# Side-chain replacements in a minibinder against ThiS

The starting design was a helical minibinder of 80 residues that laid its third helix across strands and loops of its target, the sulfur carrier protein ThiS from Novosphingobium. All structures and outcomes described here were predicted by computation, and none was tested in an experiment.

Target sequence: MAQNDTPNALISLTVNGEPHRIAAGSTIADLVAEIGLDPAKVAVERNAEIAPRSTLADVTLGEGDTLEIVHFVGGG

Starting design: DDDEEEEERAFLELMRRAFEPVREIAKRMPTKEALRLLKANFRRTLRMLKSSPAVSKKVIRRIRRAFIIEYSNALDDIEQ

The two are predicted to dock like this:
Amino acid sequence: MAQNDTPNALISLTVNGEPHRIAAGSTIADLVAEIGLDPAKVAVERNAEIAPRSTLADVTLGEGDTLEIVHFVGGG
Amino acid sequence: DDDEEEEERAFLELMRRAFEPVREIAKRMPTKEALRLLKANFRRTLRMLKSSPAVSKKVIRRIRRAFIIEYSNALDDIEQ
């Protein structure tokens, strides 16, 4: 019985032009945190659509997603 | 070195041109609609740049990443 929703199932993404694997069910915010960045300090394009920063925790990643995650530093 | 400086100037000019219509249109219409038009125009511009052998992939990536930042910030401004 595999109902524990284990994150063992991985999906494959392309992140900033490089392959990346993450647990199925992860959000964009989860990905950003996993790569060591602050979701409040990034700008994200997913599948040619720029995701509003407020939605990063609500958008679930899918197999084959292509993301460009841009970390900016400083006041803005 | 001179090629890198010319690429940097081209990058900055392209970004300025890409964002100028948003500022003009935002004076007259909802910023959200203006941003959609800007994004469509930027995607078209990016496609043209990708077809040019004179523009390196590195420059194209820099331009795309800068646009992603500015567009994302503009979206934040709308949501306030």

At the centre of the interface, binder I68 rested against target A43, V44, E45, I50, E68 and V70. Around it, binder F67 and Y71 met target I50, binder I69 lay against target V70 and F72, and binder L75 covered target P52.

Polar contacts flanked this core. Binder R61, R64 and R65 formed salt bridges with target E68, and R64 also paired with target E45. Further along the helix, binder S72, N73 and D76 engaged target R53, while binder E79 hydrogen-bonded to target S54. From the second helix, binder K39 reached the backbone of target A48.

Each new design was built from, and compared with, the best one so far, called the working design. Replacement positions always refer to the binder.

## R to D at position 61 and R to V at position 65

This pair of replacements was predicted to reduce affinity. Binder R61 had hydrogen-bonded to the backbone of target N16, and both arginines had paired with target E68. D61 made no lasting contact, and V65 retained only the contact with target V70. Removing positive charges and adding a negative one near a glutamate probably explained the loss, and the starting design was kept.

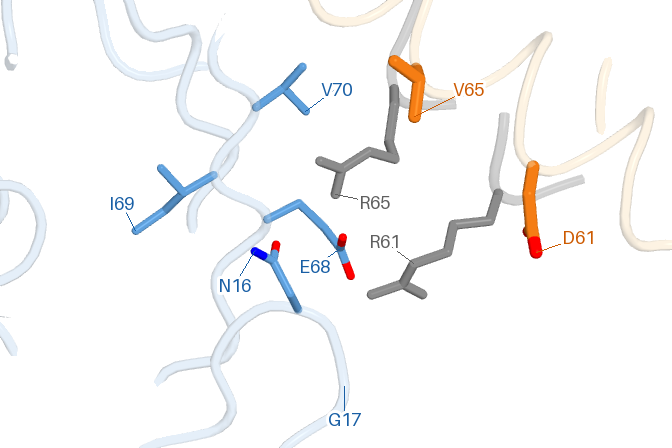
R to D at position 61 and R to V at position 65, with old side chains in gray, new ones in orange, and target residues including N16, E68 and V70 in blue. Each close-up shows one of several predicted models, with close polar atoms joined by dashes; only those that persist from model to model count as bonds in the text.

## F to Y at position 42

Placed in the working design, this replacement shifted predicted binding favorably. On the binder's second helix, F42 had made no stable contact with the target. Y42 hydrogen-bonded to target E45 and lay against both E45 and I50. Tyrosine adds only a hydroxyl to the ring, and that donor apparently suited a site with a carboxylate beside a hydrophobic side chain. Y42 was carried forward.

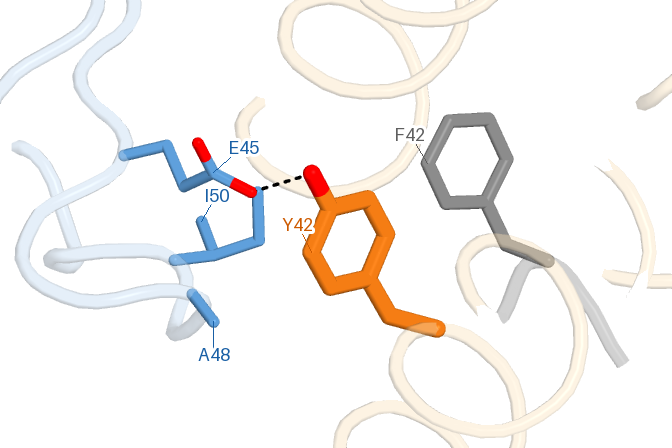
F to Y at position 42 near target E45, A48 and I50, with the old binder laid onto the new pose.

## E to M at position 5 and R to N at position 64

When the binder took on these replacements, the result was a large loss of predicted binding. Position 5, on the first helix, engaged the target in neither form. Binder N64 exchanged the salt bridges to target E45 and E68 for a hydrogen bond to E45. Binder Y42 also stopped nestling against target E45 and I50, and binder L75 left I50. This wider loosening may have mattered, but neither replacement could be blamed individually. Both were dropped.

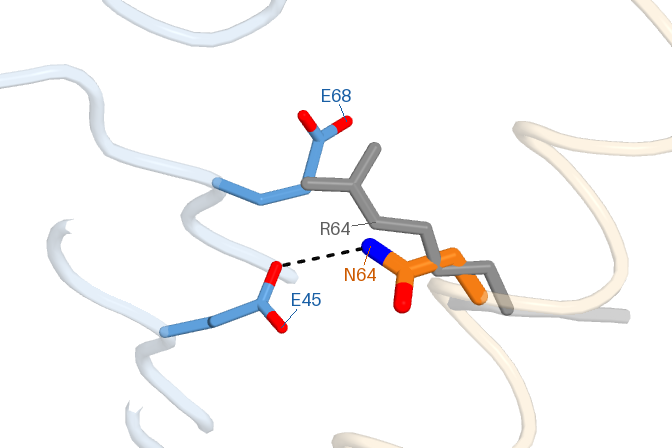
R to N at position 64 beside target E45 and E68.

## E to R at position 5 and P to K at position 21

This variant was expected to bind more strongly than the working design. Neither position contacted the target before or after, and a new contact between binder I69 and target A43 offered little explanation. Removing a proline may have steadied the first helix, or the added positive charge may have suited the acidic part of the site. Both replacements were carried forward.

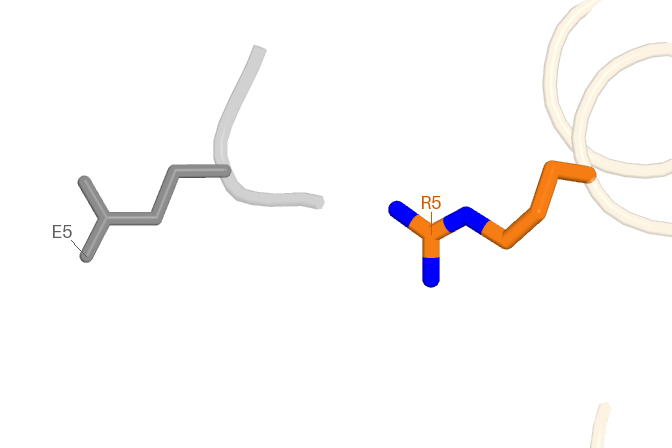
E to R at position 5, with the old binder laid onto the new pose and no target residue near enough to draw.

## Y to V at position 42 and R to H at position 64

With these replacements made, modelled binding was far poorer. Binder V42 lost the tyrosine's contacts with target E45 and I50, while H64 offered a hydrogen bond to E45 in place of the salt bridges. Neighbouring contacts rearranged, including a new salt bridge from binder R43 to target E45, without making up the difference. Losing the tyrosine plausibly contributed, given its earlier benefit. Neither replacement was kept.

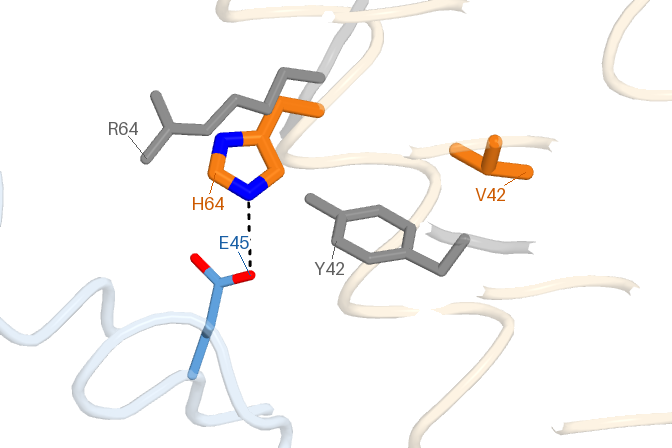
Y to V at position 42 and R to H at position 64 near target E45, with the old binder laid onto the new pose.

## R to H at position 61 and I to H at position 68

Carrying these histidines, the binder formed a far weaker predicted interaction than the working design. It could not be placed reliably on the target, so its new contacts were unknown. Binder R61 had held target N16 and E68, and binder I68 had filled the centre of the site. A polar ring was probably a poor substitute in that largely hydrophobic position, although its effect was not isolated. The pair was discarded.

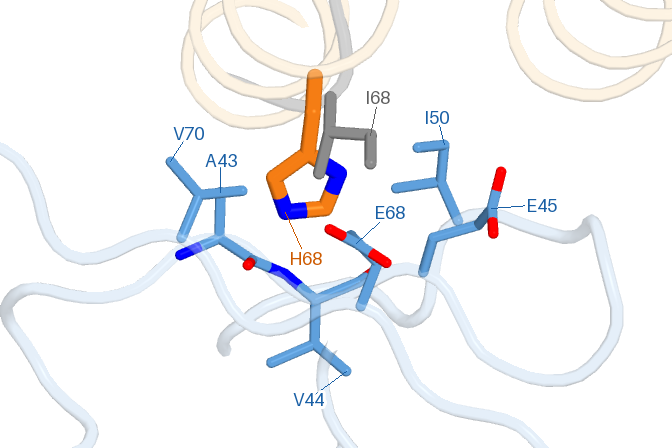
I to H at position 68 among target A43, V44, E45, I50, E68 and V70, with the variant laid onto the earlier pose.

## L to I at position 75 and E to Y at position 79

Together these replacements were computed to be neutral for affinity. Binder I75 met target I50 and P52 as leucine had. Binder Y79 gave up the hydrogen bond to target S54 and leaned on P52 instead, while binder I69 lost target A43. The gains and losses may have balanced, and the working design stood.

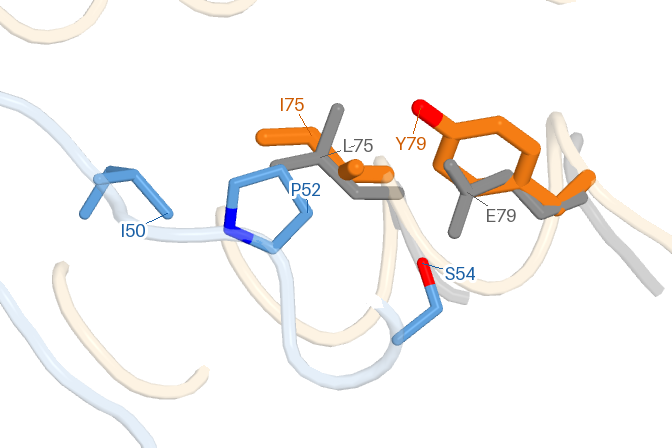
L to I at position 75 and E to Y at position 79 beside target I50, P52 and S54.

## A to S at position 18 and L to I at position 75

Introduced into the working design, this pair moved predicted binding in a favorable direction. Binder position 18 made no persistent target contact in either form, and I75 preserved the contacts with target I50 and P52. The contacts therefore did not explain the gain, and neither replacement had been tried alone. Both were carried forward.

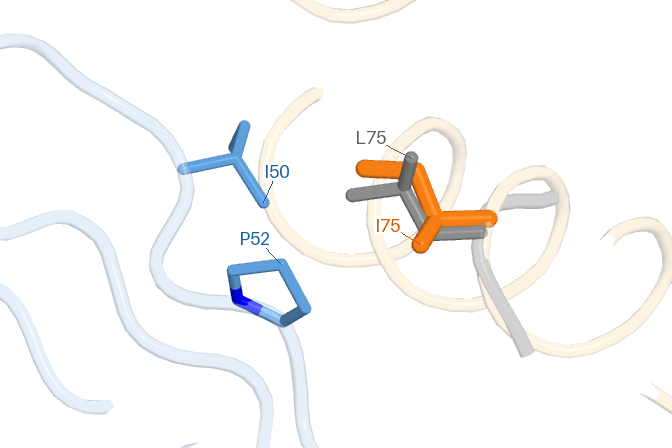
L to I at position 75 against target I50 and P52.

## I to A at position 69

Taking on this alanine brought essentially no change in predicted binding. Binder I69 had touched target V70 and F72, whereas A69 reached only F72. Meanwhile, binder R65 gained a hydrogen bond to the backbone of the target's own I69. Either that bond compensated or the larger side chain had contributed little. The isoleucine was retained.

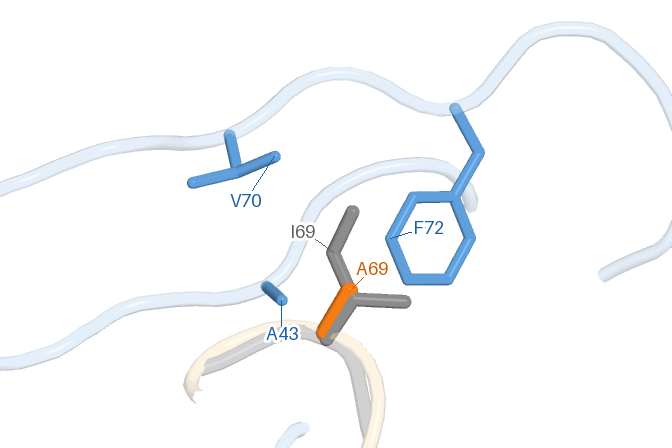
I to A at position 69 near target A43, V70 and F72.

## Y to T at position 42 and S to W at position 72

This variant was expected to bind far more weakly than the working design. Binder T42 lost the hydrogen bond to target E45 and only grazed I50. Binder W72 spread across target A43, I50, R53 and F72, where serine had met just A43. The wider contact evidently did not ensure a better fit: the missing tyrosine, crowding by tryptophan, or both could have been responsible. Neither replacement was kept.

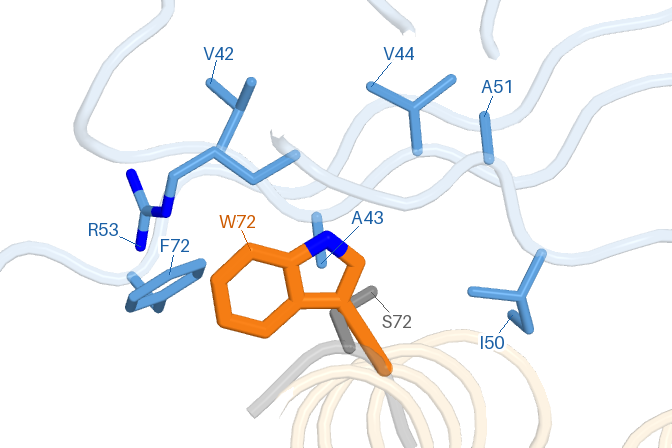
S to W at position 72 among target residues including A43, I50, R53 and F72.

## I to A at position 69 and S to T at position 72

With both replacements made, modelled binding was comparable to that of the working design. Binder A69 again lost target V70, and binder R65 again bonded to the backbone of target I69. Binder T72 kept target A43 and added R53, suggesting room for an extra methyl group. The pair was not adopted.

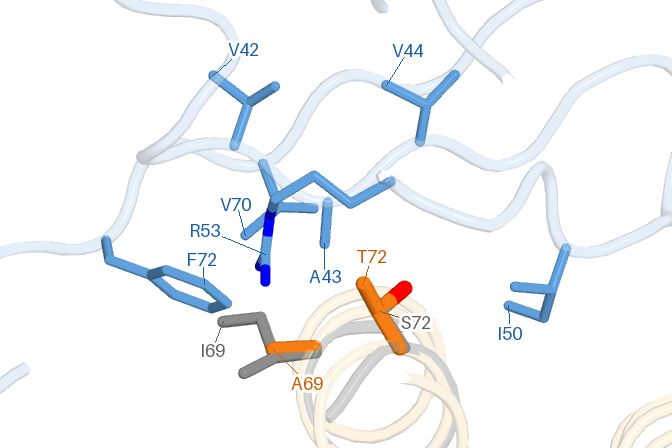
I to A at position 69 and S to T at position 72 near target A43, R53, V70 and F72.

## E to A at position 20 and S to T at position 72

Carrying this pair, the binder roughly matched the working design in predicted affinity. Position 20, on the first helix, had no regular partner on the target as either glutamate or alanine. Binder T72 again reached target R53 as well as A43, with no evident benefit. The working design was unchanged.

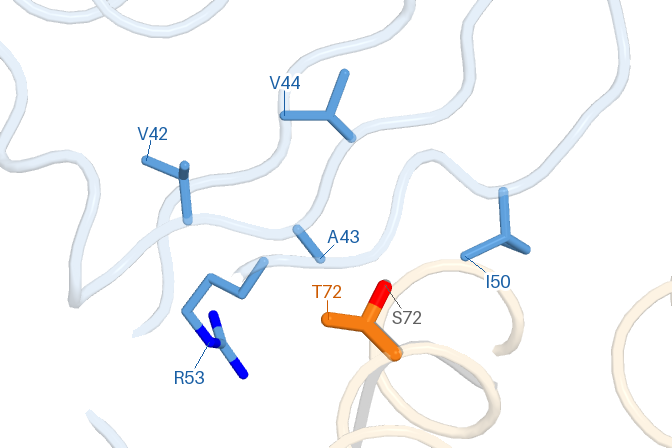
S to T at position 72 beside target A43, I50 and R53.

## I to W at position 68

This single replacement was predicted to reduce affinity sharply. Isoleucine had fitted against the target's strands, among A43, I50, V70 and their neighbours, but with tryptophan no dependable binding arrangement emerged. Here the loss could be assigned to position 68 alone. Because tryptophan is also hydrophobic, size and shape seemed to matter: its broad, rigid ring probably kept the helix from seating. Binder I68 stayed.

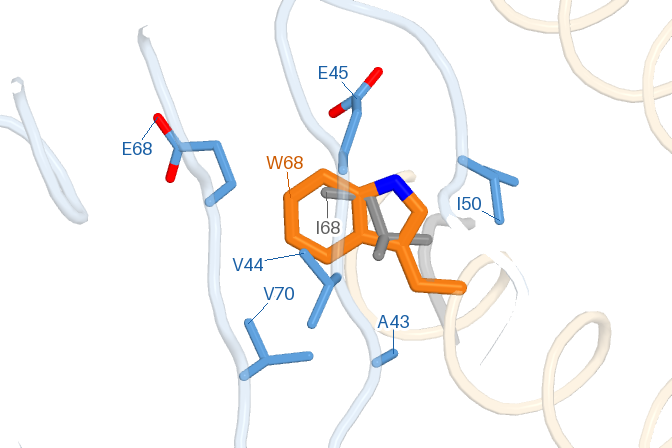
I to W at position 68 among target A43, V44, E45, I50, E68 and V70.

## A to R at position 10 and S to T at position 72

Placed in the working design, these replacements left predicted binding about where it was. Binder R10, like the alanine before it, did not engage the target, and T72 met target A43 and R53. Extra positive charge on the first helix thus did not appear to help in every case. Neither replacement was carried forward.

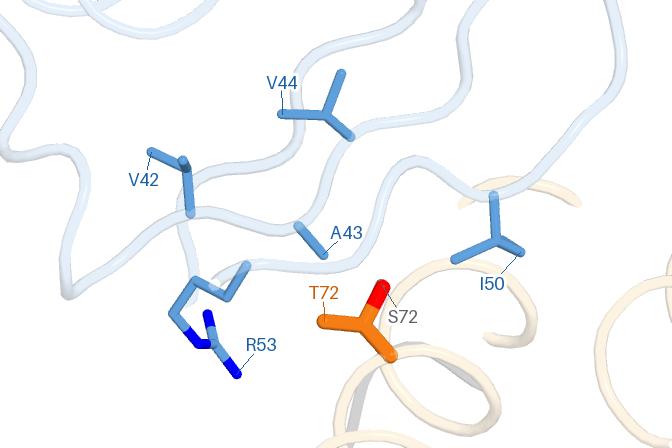
S to T at position 72 with target V42, A43, V44, I50 and R53.

## R to A at position 64

When the binder took on this replacement, the result was no appreciable change in computed binding. Alanine gave up the salt bridges to target E45 and E68, and binder R65 no longer pressed against E68. Binder Y42 and R61 still engaged those glutamates, which perhaps made R64 dispensable. Lost salt bridges alone were therefore an unlikely explanation for the earlier designs containing N64 or H64. The arginine was retained.

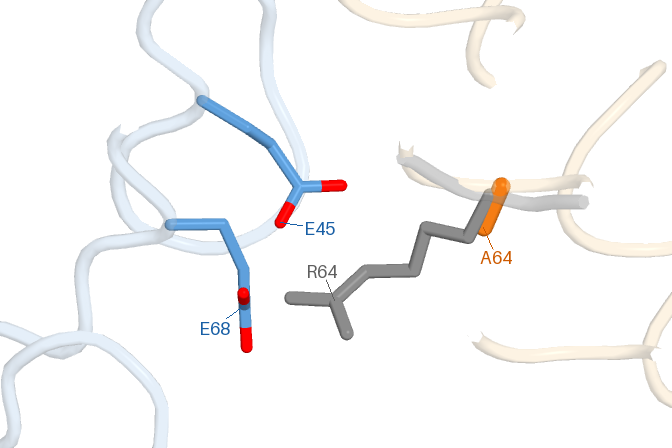
R to A at position 64 beside target E45 and E68.

## R to K at position 64 and I to E at position 68

This variant was expected to show much weaker binding than the working design. Its placement on the target was too uncertain for contacts to be assigned. Lysine preserved the charge at a position that had tolerated alanine, so suspicion fell on position 68. A carboxylate there would have faced hydrophobic surface and the like charges of target E45 and E68, although it was not tested alone. Both replacements were dropped.

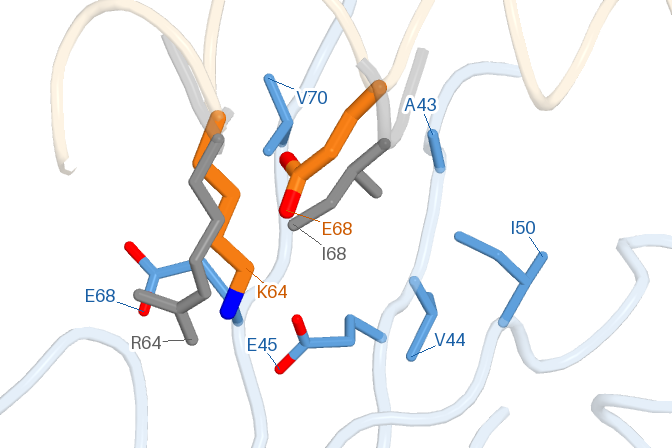
R to K at position 64 and I to E at position 68 near target E45, I50, E68 and V70, with the variant laid onto the earlier pose.

## S to T at position 72

With this replacement made alone, predicted binding was comparable to that of the working design. Threonine kept the serine's contact with target A43 and added R53. In agreement with the paired designs, the position appeared to accept either small hydroxyl-bearing side chain. Serine remained.

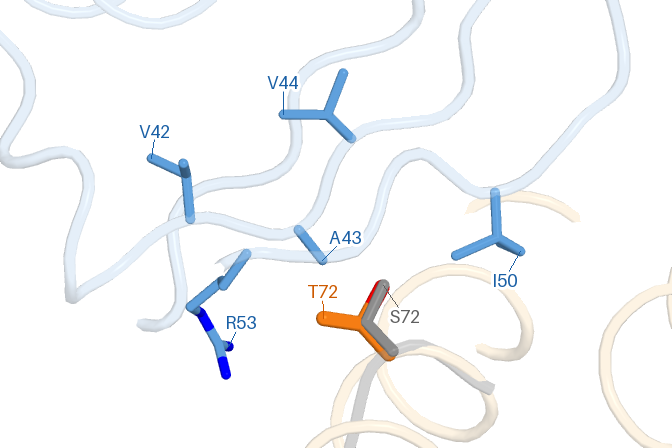
S to T at position 72 near target residues including A43 and R53.

## T to V at position 31

Carrying this valine, the binder formed a modelled interaction about as strong as that of the working design. Neither residue at this second-helix position had a consistent target contact, and exchanging a hydroxyl for a methyl group presumably disturbed little. The replacement was not adopted.

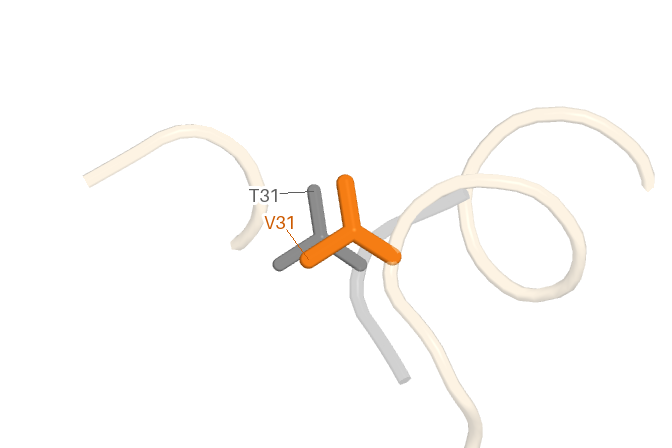
T to V at position 31, with no target residue near enough to draw.

## L to F at position 46 and R to F at position 64

This pair was predicted to reduce affinity greatly. On the second helix, binder F46 touched target A48 as leucine had, while F64 lost the contacts with target E45 and E68. Elsewhere, binder Y42 gained target E49 and binder R61 settled against target N16. Since alanine at position 64 had shed the same salt bridges harmlessly, the contacts did not account for the loss, though the bulk of either ring may have strained the fit. Both replacements were discarded.

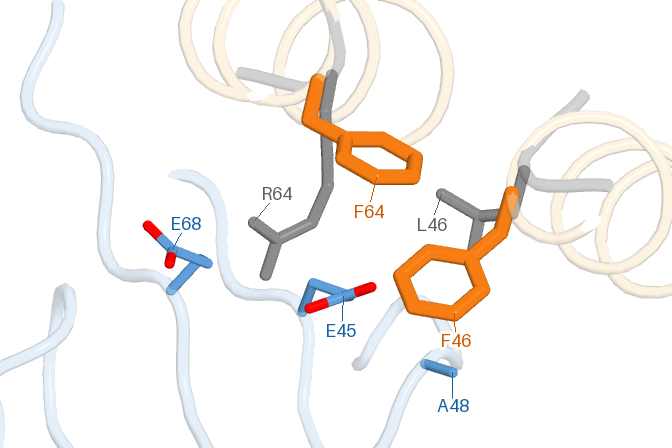
L to F at position 46 and R to F at position 64 near target E45, A48 and E68.

## The final design

The best design overall combined F to Y at position 42, E to R at position 5, P to K at position 21, A to S at position 18 and L to I at position 75. Its predicted binding was far better than that of the starting design, and its interface was modelled with confidence.

Final design: DDDEREEERAFLELMRRSFEKVREIAKRMPTKEALRLLKANYRRTLRMLKSSPAVSKKVIRRIRRAFIIEYSNAIDDIEQ

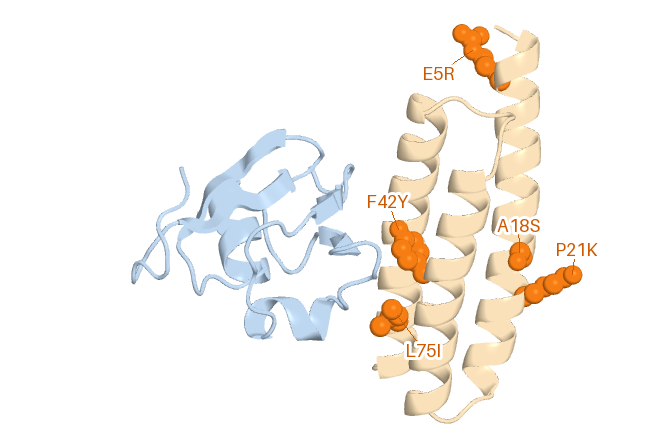
The whole final complex, with the target in pale blue, the binder in pale orange and the side chains that differ from the start as orange spheres.

## What the target wanted from a binder

The predictions favored a helix centred on a medium-sized aliphatic side chain, binder I68, seated among target A43, I50 and V70. They also favored tyrosine at position 42, with a ring for target I50 and a hydroxyl for target E45. This was the only replacement that improved predicted binding when made alone.

Around that core, the favored design placed binder R61 and R65 at target E68, hydrophobic Y71 and I75 on target I50, and polar N73, D76 and E79 towards target R53 and S54. Of these, positions 71, 73 and 76 were never varied. Position 72 accepted serine or threonine, and positions 64 and 69 each tolerated alanine. The first-helix residues R5, K21 and S18 belonged to favorable pairs, for reasons the contacts did not reveal.

The predictions argued most directly against tryptophan at position 68. Paired replacements also cautioned against histidine or glutamate there, small side chains at position 42, and removing R61 and R65 together. Tryptophan at position 72, phenylalanine at position 46, and asparagine, histidine or phenylalanine at position 64 appeared only in pairs with much weaker predicted binding, so they remained suspect without being individually at fault for certain.